Substitutions in a minibinder against 2'-5' RNA ligase

The target is a 2'-5' RNA ligase from Actinomycetes.

Target sequence: MHALVVFFDAEADAKVRDLWRRVGATFERPPHLTYAVAGTIGPKVRAELREDLSRLWLPDLWLHTLGTFSATENVLHLGAVVDSELLAVHSAIHDVLAGRVKNPSAYYLPGTWVPHCTLLHGTTDEETVRAFAALHPVEPIRAKVREMAVVDTQTGGIDPLRKASTAPR

Starting binder sequence: MRIVDLFERGRKNAFAYIVLEMERNGEIPYDDGPMEDVIERLMEKLGPESLINRARKLFGDDFR

Backbone model:
Amino acid sequence: MHALVVFFDAEADAKVRDLWRRVGATFERPPHLTYAVAGTIGPKVRAELREDLSRLWLPDLWLHTLGTFSATENVLHLGAVVDSELLAVHSAIHDVLAGRVKNPSAYYLPGTWVPHCTLLHGTTDEETVRAFAALHPVEPIRAKVREMAVVDTQTGGIDPLRKASTAPR
Amino acid sequence: MRIVDLFERGRKNAFAYIVLEMERNGEIPYDDGPMEDVIERLMEKLGPESLINRARKLFGDDFR
Repeated sequence: MHALVVFFDAEADAKVRDLWRRVGATFERPPHLTYAVAGTIGPKVRAELREDLSRLWLPDLWLHTLGTFSATENVLHLGAVVDSELLAVHSAIHDVLAGRVKNPSAYYLPGTWVPHCTLLHGTTDEETVRAFAALHPVEPIRAKVREMAVVDTQTGGIDPLRKASTAPR
Repeated sequence: MRIVDLFERGRKNAFAYIVLEMERNGEIPYDDGPMEDVIERLMEKLGPESLINRARKLFGDDFR
């Protein structure tokens, strides 16, 4: 599968990794927030994403709310504060993806997206509650975006779409 | 409303998205200038209330 993600500045990255250590989480990829997931995001779609994303500001993320997804996976996470700046980037991405990618994940579509950074998953109910208790109350993390990229979740390959070191063109 | 008021209120991406949408829809021609300048030209042409109302339709009544 392909995931469109942002990675954080070094300070925010380190803060999330500290939370991972406190709950015993280990992950192959750096801390990130996911804007979209699909089976395949092809090169032509990525070129259009690069063009449109070059004309937007990549907003800071307020990783604020300690929460769990109740439905299926015992995902412990930090929820990001939702505002029009974040939603504009999300809408721009999904305007390009809509009808042009195979097997889009419904969890990341407009109207159903809960923006977050994962702290732990794949644990029992009891382990999840214990991890929540170990972290609460969590200090909010202000994350600056270092990079936006497409990640191949099978190979771990990373295709950068935008560096956040520059203003919109 | 002035462009400086938009940026002080944290609305710049909402209006940037409107530019992208209007260009895609053919409502305005593509303008490859810096997005801050593109927003300013669009606001001068259409007035800030037109852009605010469009943003409210896209992002809701509490748009800021």

All structures and binding effects described here come from computed models of the complex, not from measurements.

The first mutant combines G10P and N13Q in the binder's first helix. Gly10 only grazes the target's Ser84 and Glu85, while Asn13 contacts and hydrogen-bonds to the target's Trp57 and Glu85. The pair is predicted to improve binding greatly and becomes the parent, the design on which further substitutions are made. Pro10 rests against Glu85 and makes a backbone hydrogen bond to Ser84. Gln13 reaches the target's Leu56 and bonds to the backbones of Trp57 and Glu85. Elsewhere in the binder, Arg9 gains contact with Trp57 and a salt bridge to Glu85, as Phe7 and Met35 leave Trp57. Proline's rigidity and glutamine's reach may both help, but their effects cannot be separated.

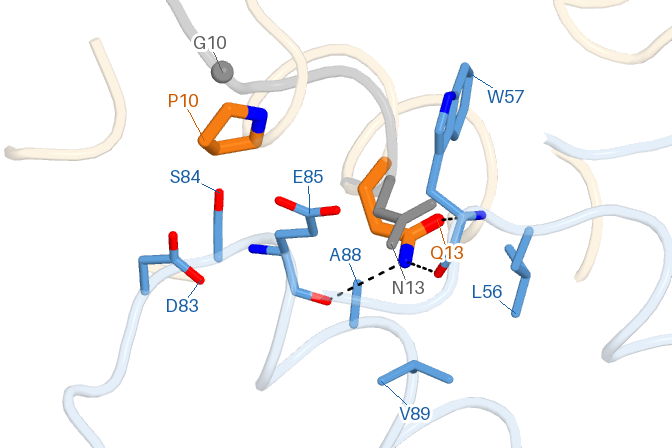
G10P and N13Q near target Leu56, Trp57, Ser84 and Glu85, with old side chains gray, new ones orange and target residues blue. Only one of the repeated predictions is pictured each time, with dashes for its possible hydrogen bonds; the text follows the consensus of the predictions, so the two can differ.

Y17W enlarges a first-helix tyrosine that lies across the target's Ala88, Ser91, Ala92 and Asp95 and hydrogen-bonds to Asp95. The mutant ranks far lower than the parent. Trp17 keeps the hydrogen bond but fits less closely against Asp95, and the binder's Gln13 loses its bond to the Glu85 backbone. The larger ring may shift the helix, though these modest changes hardly explain so large a drop.

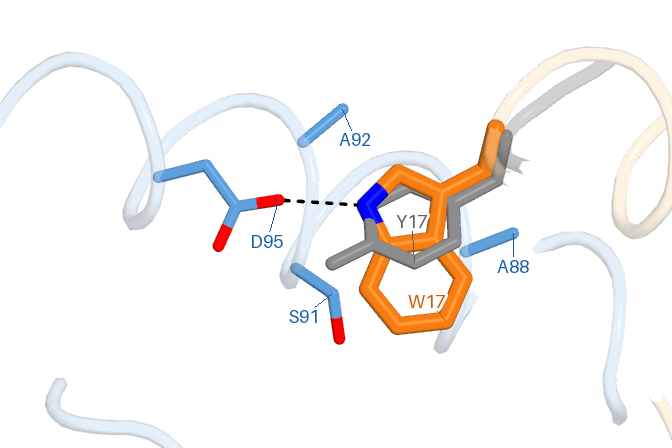
Y17W beside target Ala88, Ser91, Ala92 and Asp95.

K12E reverses the charge of a first-helix lysine that leans on the target's Trp57. It is strongly disfavored by the calculation, which cannot place the mutant reliably on the target. Lysine offers an aromatic ring a long hydrocarbon stem and a positive tip, and glutamate is probably a poorer partner on both counts.

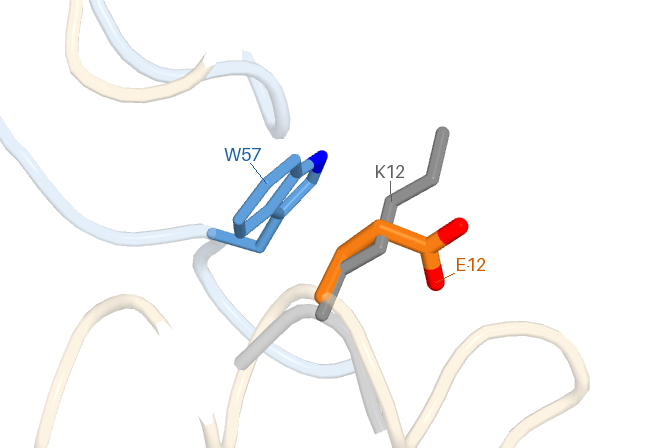
K12E on the parent's pose, beside target Trp57.

Farther along that helix, R24M replaces an arginine that touches the target's Asp95. This mutant underperforms badly in silico, with no dependable binding mode. Methionine is long but uncharged, so a likely cause is the loss of a positive partner for the target's acidic Asp52 and Asp95, both of which form salt bridges with Arg24 in the starting model.

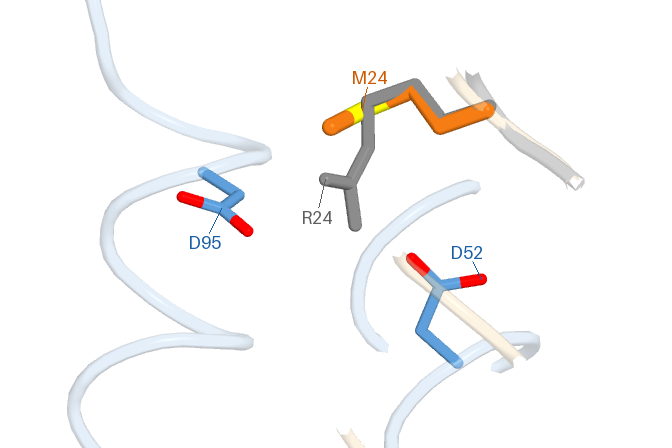
R24M on the parent's pose, near target Asp52 and Asp95.

P10K and L20D change the first helix at two points. Pro10 meets the target's Ser84 and Glu85, and Leu20 nestles against its Asp52, Arg55 and Leu56. Together they are predicted to impair binding severely, and the binder's position becomes uncertain. Aspartate would put a negative charge beside Asp52 and remove a hydrophobic contact, while lysine gives up proline's rigidity. Either could be responsible.

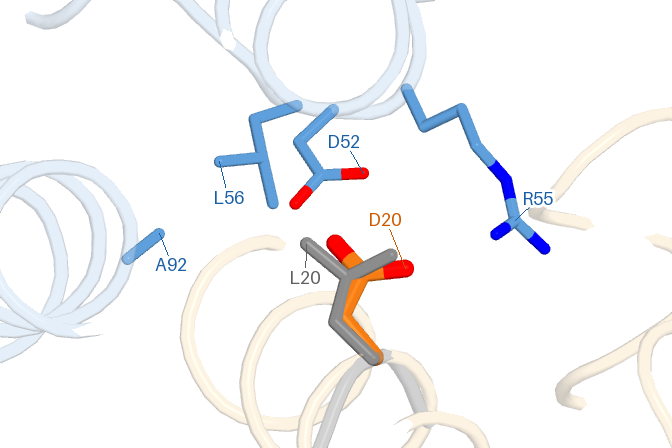
L20D on the parent's pose, among target Asp52, Arg55, Leu56 and Ala92.

R24W puts a large aromatic ring in place of the binder arginine next to the target's Asp95. The mutant ranks far lower, and no trustworthy complex emerges. A bulky ring serves no better than flexible methionine, which suggests that the charge they both lack matters here.

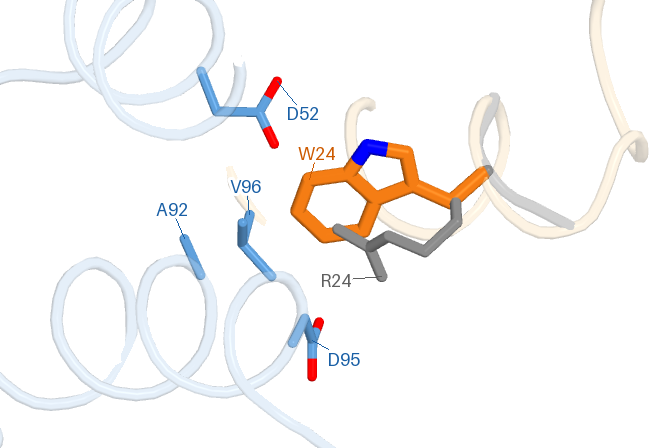
R24W on the parent's pose, near target Asp52, Ala92, Asp95 and Val96.

A14W adds bulk to the first helix where alanine only brushes the target's Ser84 and Ala88. It underperforms the parent in silico. Trp14 contacts both residues and hydrogen-bonds to the Ser84 backbone, but the binder's Phe59 loses its hold on Ala88. The new ring seems to compete for surface that is already covered, so added contacts need not mean a better interface.

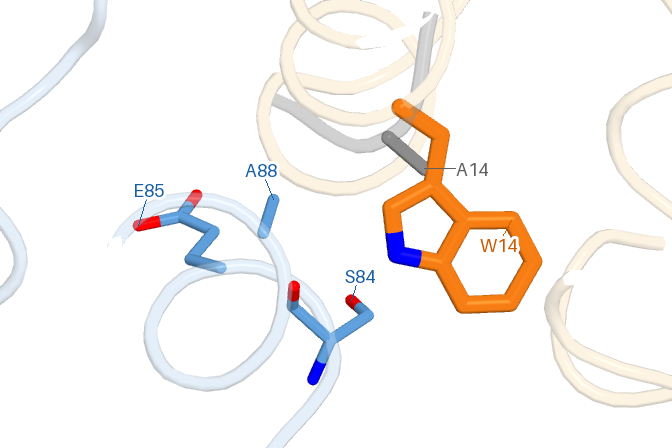
A14W next to target Ser84, Glu85 and Ala88.

The next mutant pairs R24Q, at the binder arginine touching the target's Asp95, with F59Y in the third helix, where phenylalanine covers the target's Ser84, Leu87 and Ala88. The calculation strongly disfavors it and finds no convincing placement. Losing the charge at position 24 could be enough, given the earlier mutants there, so the effect of the added hydroxyl at 59 remains unknown.

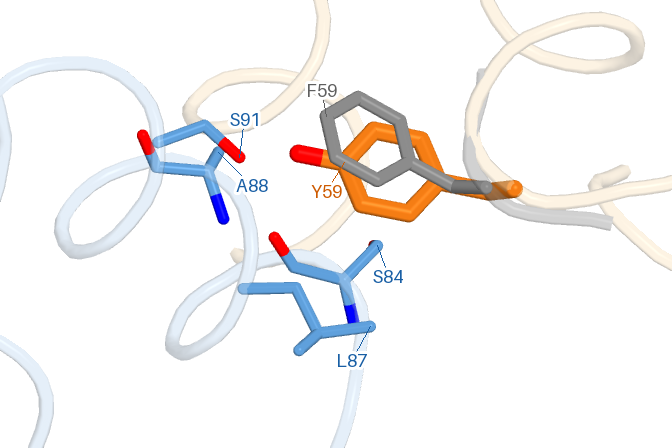
F59Y on the parent's pose, near target Ser84, Leu87, Ala88 and Ser91.

F63Y adds a hydroxyl to a phenylalanine in the binder's C-terminal tail that touches the target's Ser84. The mutant ranks about level with the parent and is not carried forward. Tyr63 makes no lasting contact with the target, while the binder's Asp62 picks up hydrogen bonds to Ser84. One contact may simply offset the other.

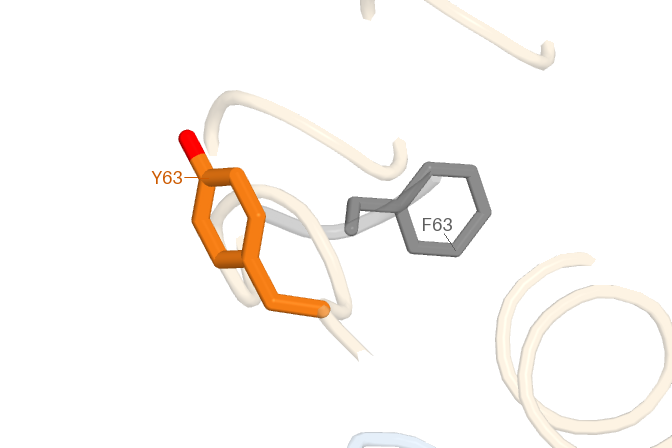
F63Y, with the parent laid onto the mutant's pose and no target residue close enough to draw.

In the second helix, M35E replaces a methionine that sits against the target's Arg55 and Pro168. Predicted binding is greatly impaired, and the model settles on no clear arrangement. Although glutamate could in principle pair with arginine, methionine probably serves as a nonpolar cushion for the arginine's stem and the proline ring.

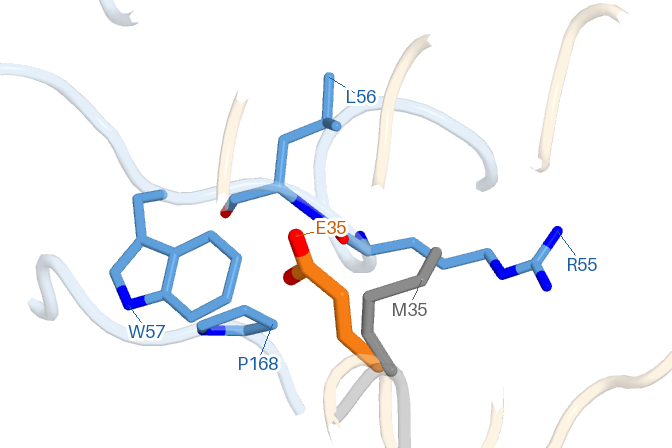
M35E on the parent's pose, near target Arg55, Leu56, Trp57 and Pro168.

K12Y offers the target's Trp57 an aromatic neighbor in place of the binder lysine resting on it. This mutant falls far below the parent in the ranking and cannot be positioned with confidence. Since glutamate also fares poorly here, the site may need lysine's positive charge, its slender shape, or both.

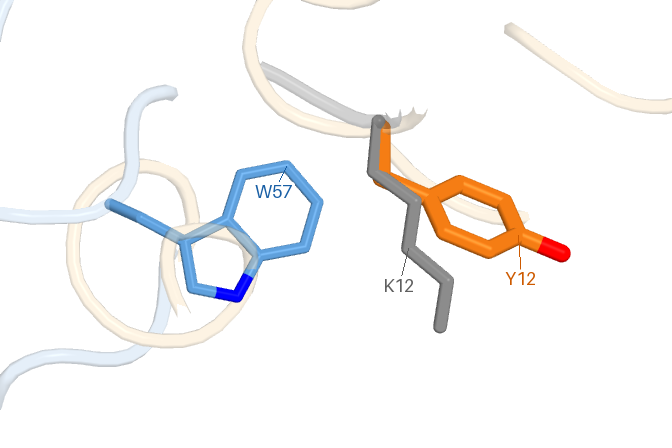
K12Y on the parent's pose, beside target Trp57.

D62Y changes a tail aspartate that has no consistent contact with the target in the parent. The mutant outperforms the parent in silico and takes its place, carrying G10P and N13Q along. Tyr62 lies against the target's Val82, Asp83 and Leu87, and its backbone hydrogen-bonds to that of Ser84. The ring probably helps by covering a partly hydrophobic patch, and removing a negative charge near Asp83 may contribute.

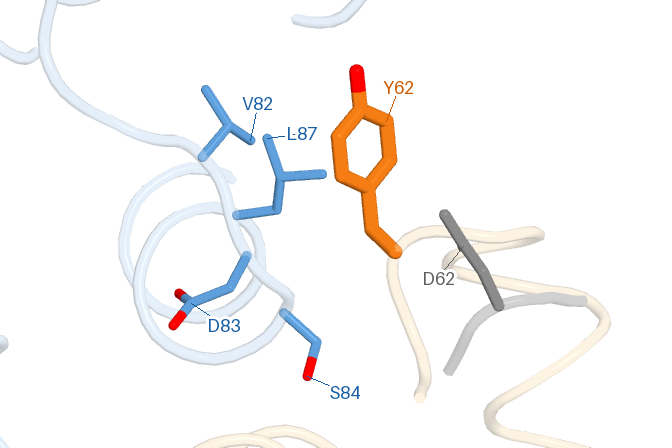
D62Y, with the earlier binder laid onto the mutant's pose, beside target Val82, Asp83, Ser84 and Leu87.

E23Y and D32W introduce aromatic rings together. Glu23, in the first helix, forms a salt bridge with the target's Arg55, and Asp32, in the following loop, scarcely reaches the target's Arg169. The calculation disfavors the pair by a wide margin. Tyr23 touches Arg55 without the charge pairing, and Trp32 finds no stable partner. The binder's Leu20 loses Arg55 and Leu56, its Tyr30 loses a hydrogen bond to the target's Glu51, and its Glu21 comes close to the like-charged Asp95. The salt bridge may help seat this region, but neither substitution is tested alone.

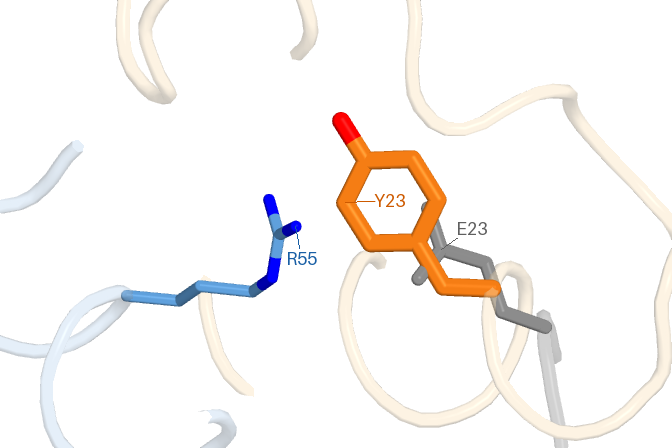
E23Y beside target Arg55.

A16K lengthens a first-helix alanine that lightly touches the target's Arg55, Leu56 and Trp57. The mutant underperforms by a large margin in silico, leaving its binding mode unresolved. Lysine probably lacks room here and would bring a positive charge near Arg55. A residue with little contact may still matter because it is small.

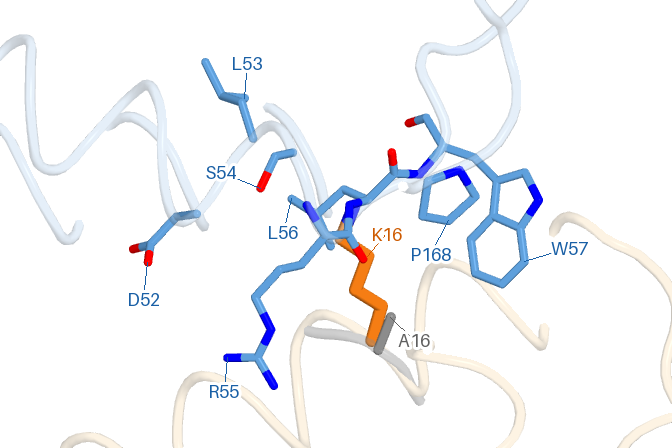
A16K on the parent's pose, near target Asp52, Arg55, Leu56, Trp57 and Pro168.

Q13Y and Y17I alter neighboring turns of the first helix. Gln13 contacts the target's Leu56 and bonds to the backbones of Trp57 and Glu85, while Tyr17 stretches from the target's Ala88 to Asp95. The combination ranks far lower and yields no reliable complex. Tyrosine is unlikely to reproduce the bridging bonds of glutamine's amide, and isoleucine cannot hydrogen-bond to Asp95, though the blame cannot be divided between them.

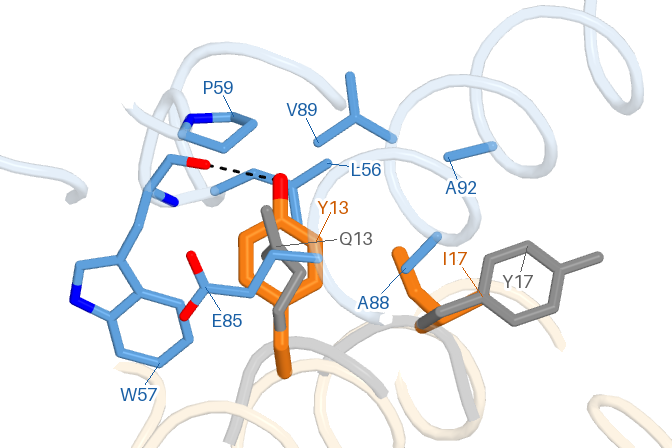
Q13Y and Y17I near target Leu56, Trp57, Glu85, Ala88 and Ala92.

E36V and F59V place valines in the second and third helices, where Glu36 touches the target's Trp57 and Phe59 covers its Ser84, Leu87 and Ala88. The pair is predicted to impair binding substantially. Val36 still meets Trp57, but Val59 no longer holds the target, and the binder's Pro10 loses its contacts with Asp83, Ser84 and Glu85. New contacts from the binder's Gln13 to Ala88 and Met35 to Arg169 do not compensate. The missing ring is the likelier cause, although E36V may contribute.

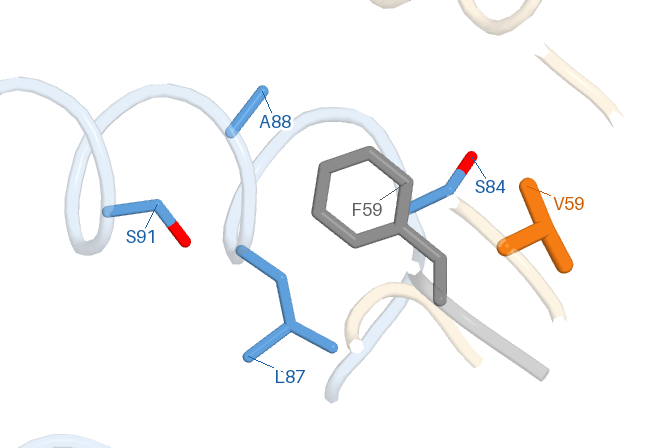
F59V near target Ser84, Leu87, Ala88 and Ser91.

R9Y comes with D31P. Arg9, in the first helix, rests on the target's Trp57 and forms a salt bridge with Glu85, while the loop residue Asp31 makes a backbone hydrogen bond to the target's Arg55. The calculation strongly disfavors this mutant and leaves its placement in doubt. Tyrosine cannot keep the salt bridge, and proline may reshape the loop, so either could account for the loss.

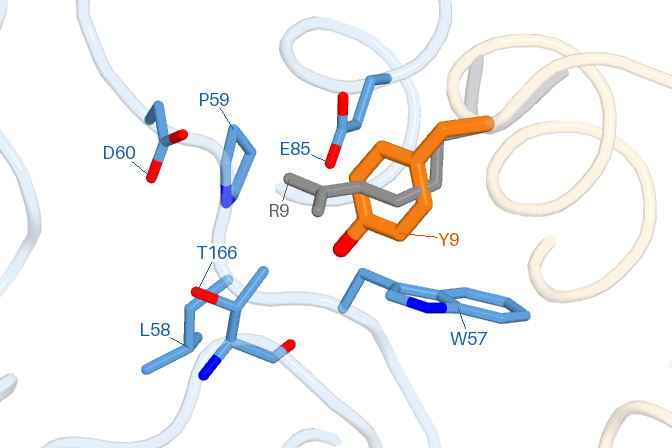
R9Y on the parent's pose, near target Trp57, Pro59, Asp60 and Glu85.

Y62L puts a smaller hydrophobic residue in the tail, where tyrosine meets the target's Val82, Asp83, Ser84 and Leu87. The mutant ranks lower than the parent. Leu62 only skims Ser84, the binder's Pro10 loses Asp83 and Ser84, and its Phe59 loses Leu87, although Gln13 gains Ala88. Hydrophobicity alone appears insufficient, and tyrosine's broad ring may also steady the neighboring contacts.

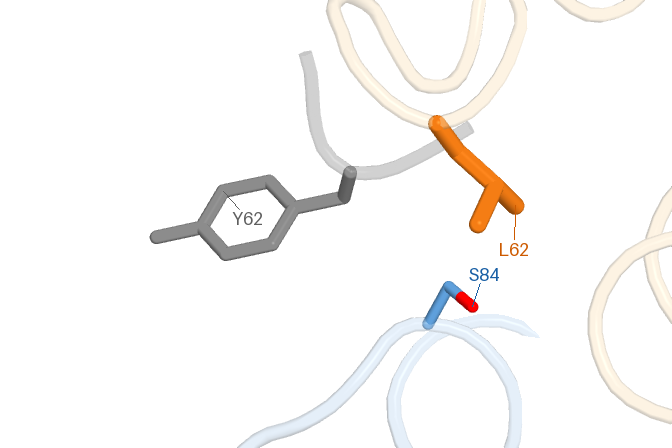
Y62L, with the parent laid onto the mutant's pose, near target Ser84.

The best design overall carries G10P, N13Q and D62Y. It ranks far higher than the starting binder, and its interface is predicted with confidence.

Final binder sequence: MRIVDLFERPRKQAFAYIVLEMERNGEIPYDDGPMEDVIERLMEKLGPESLINRARKLFGDYFR

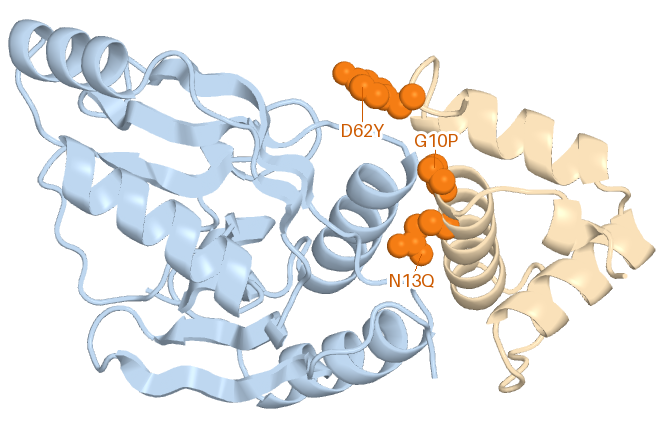
The whole final complex, with the target pale blue, the binder pale orange and the side chains that differ from the start as orange spheres.

Against this target, the predictions favor a binder whose first helix spans the Arg55 to Trp57 stretch and the helical face from Ser84 to Asp95. Around the target's Trp57 and Glu85, they favor long positive side chains at binder positions 9 and 12, proline at 10 and a bridging glutamine at 13. The target's Asp95 is best met by Tyr17 and Arg24, and its Arg55 by nonpolar Leu20 and Met35, acidic Glu23 and the loop bearing Tyr30 and Asp31. The patch from Val82 to Ala88 suits aromatic rings at binder positions 59 and 62. Support for positions 9, 10, 13, 20, 23, 31 and 59 is less direct, because they change only in pairs, and Tyr30 is never varied.

The predictions disfavor large side chains at binder positions 14 and 16, tryptophan at 17, glutamate at 35, loss of the positive residues at 12 and 24, and leucine in place of the ring at 62.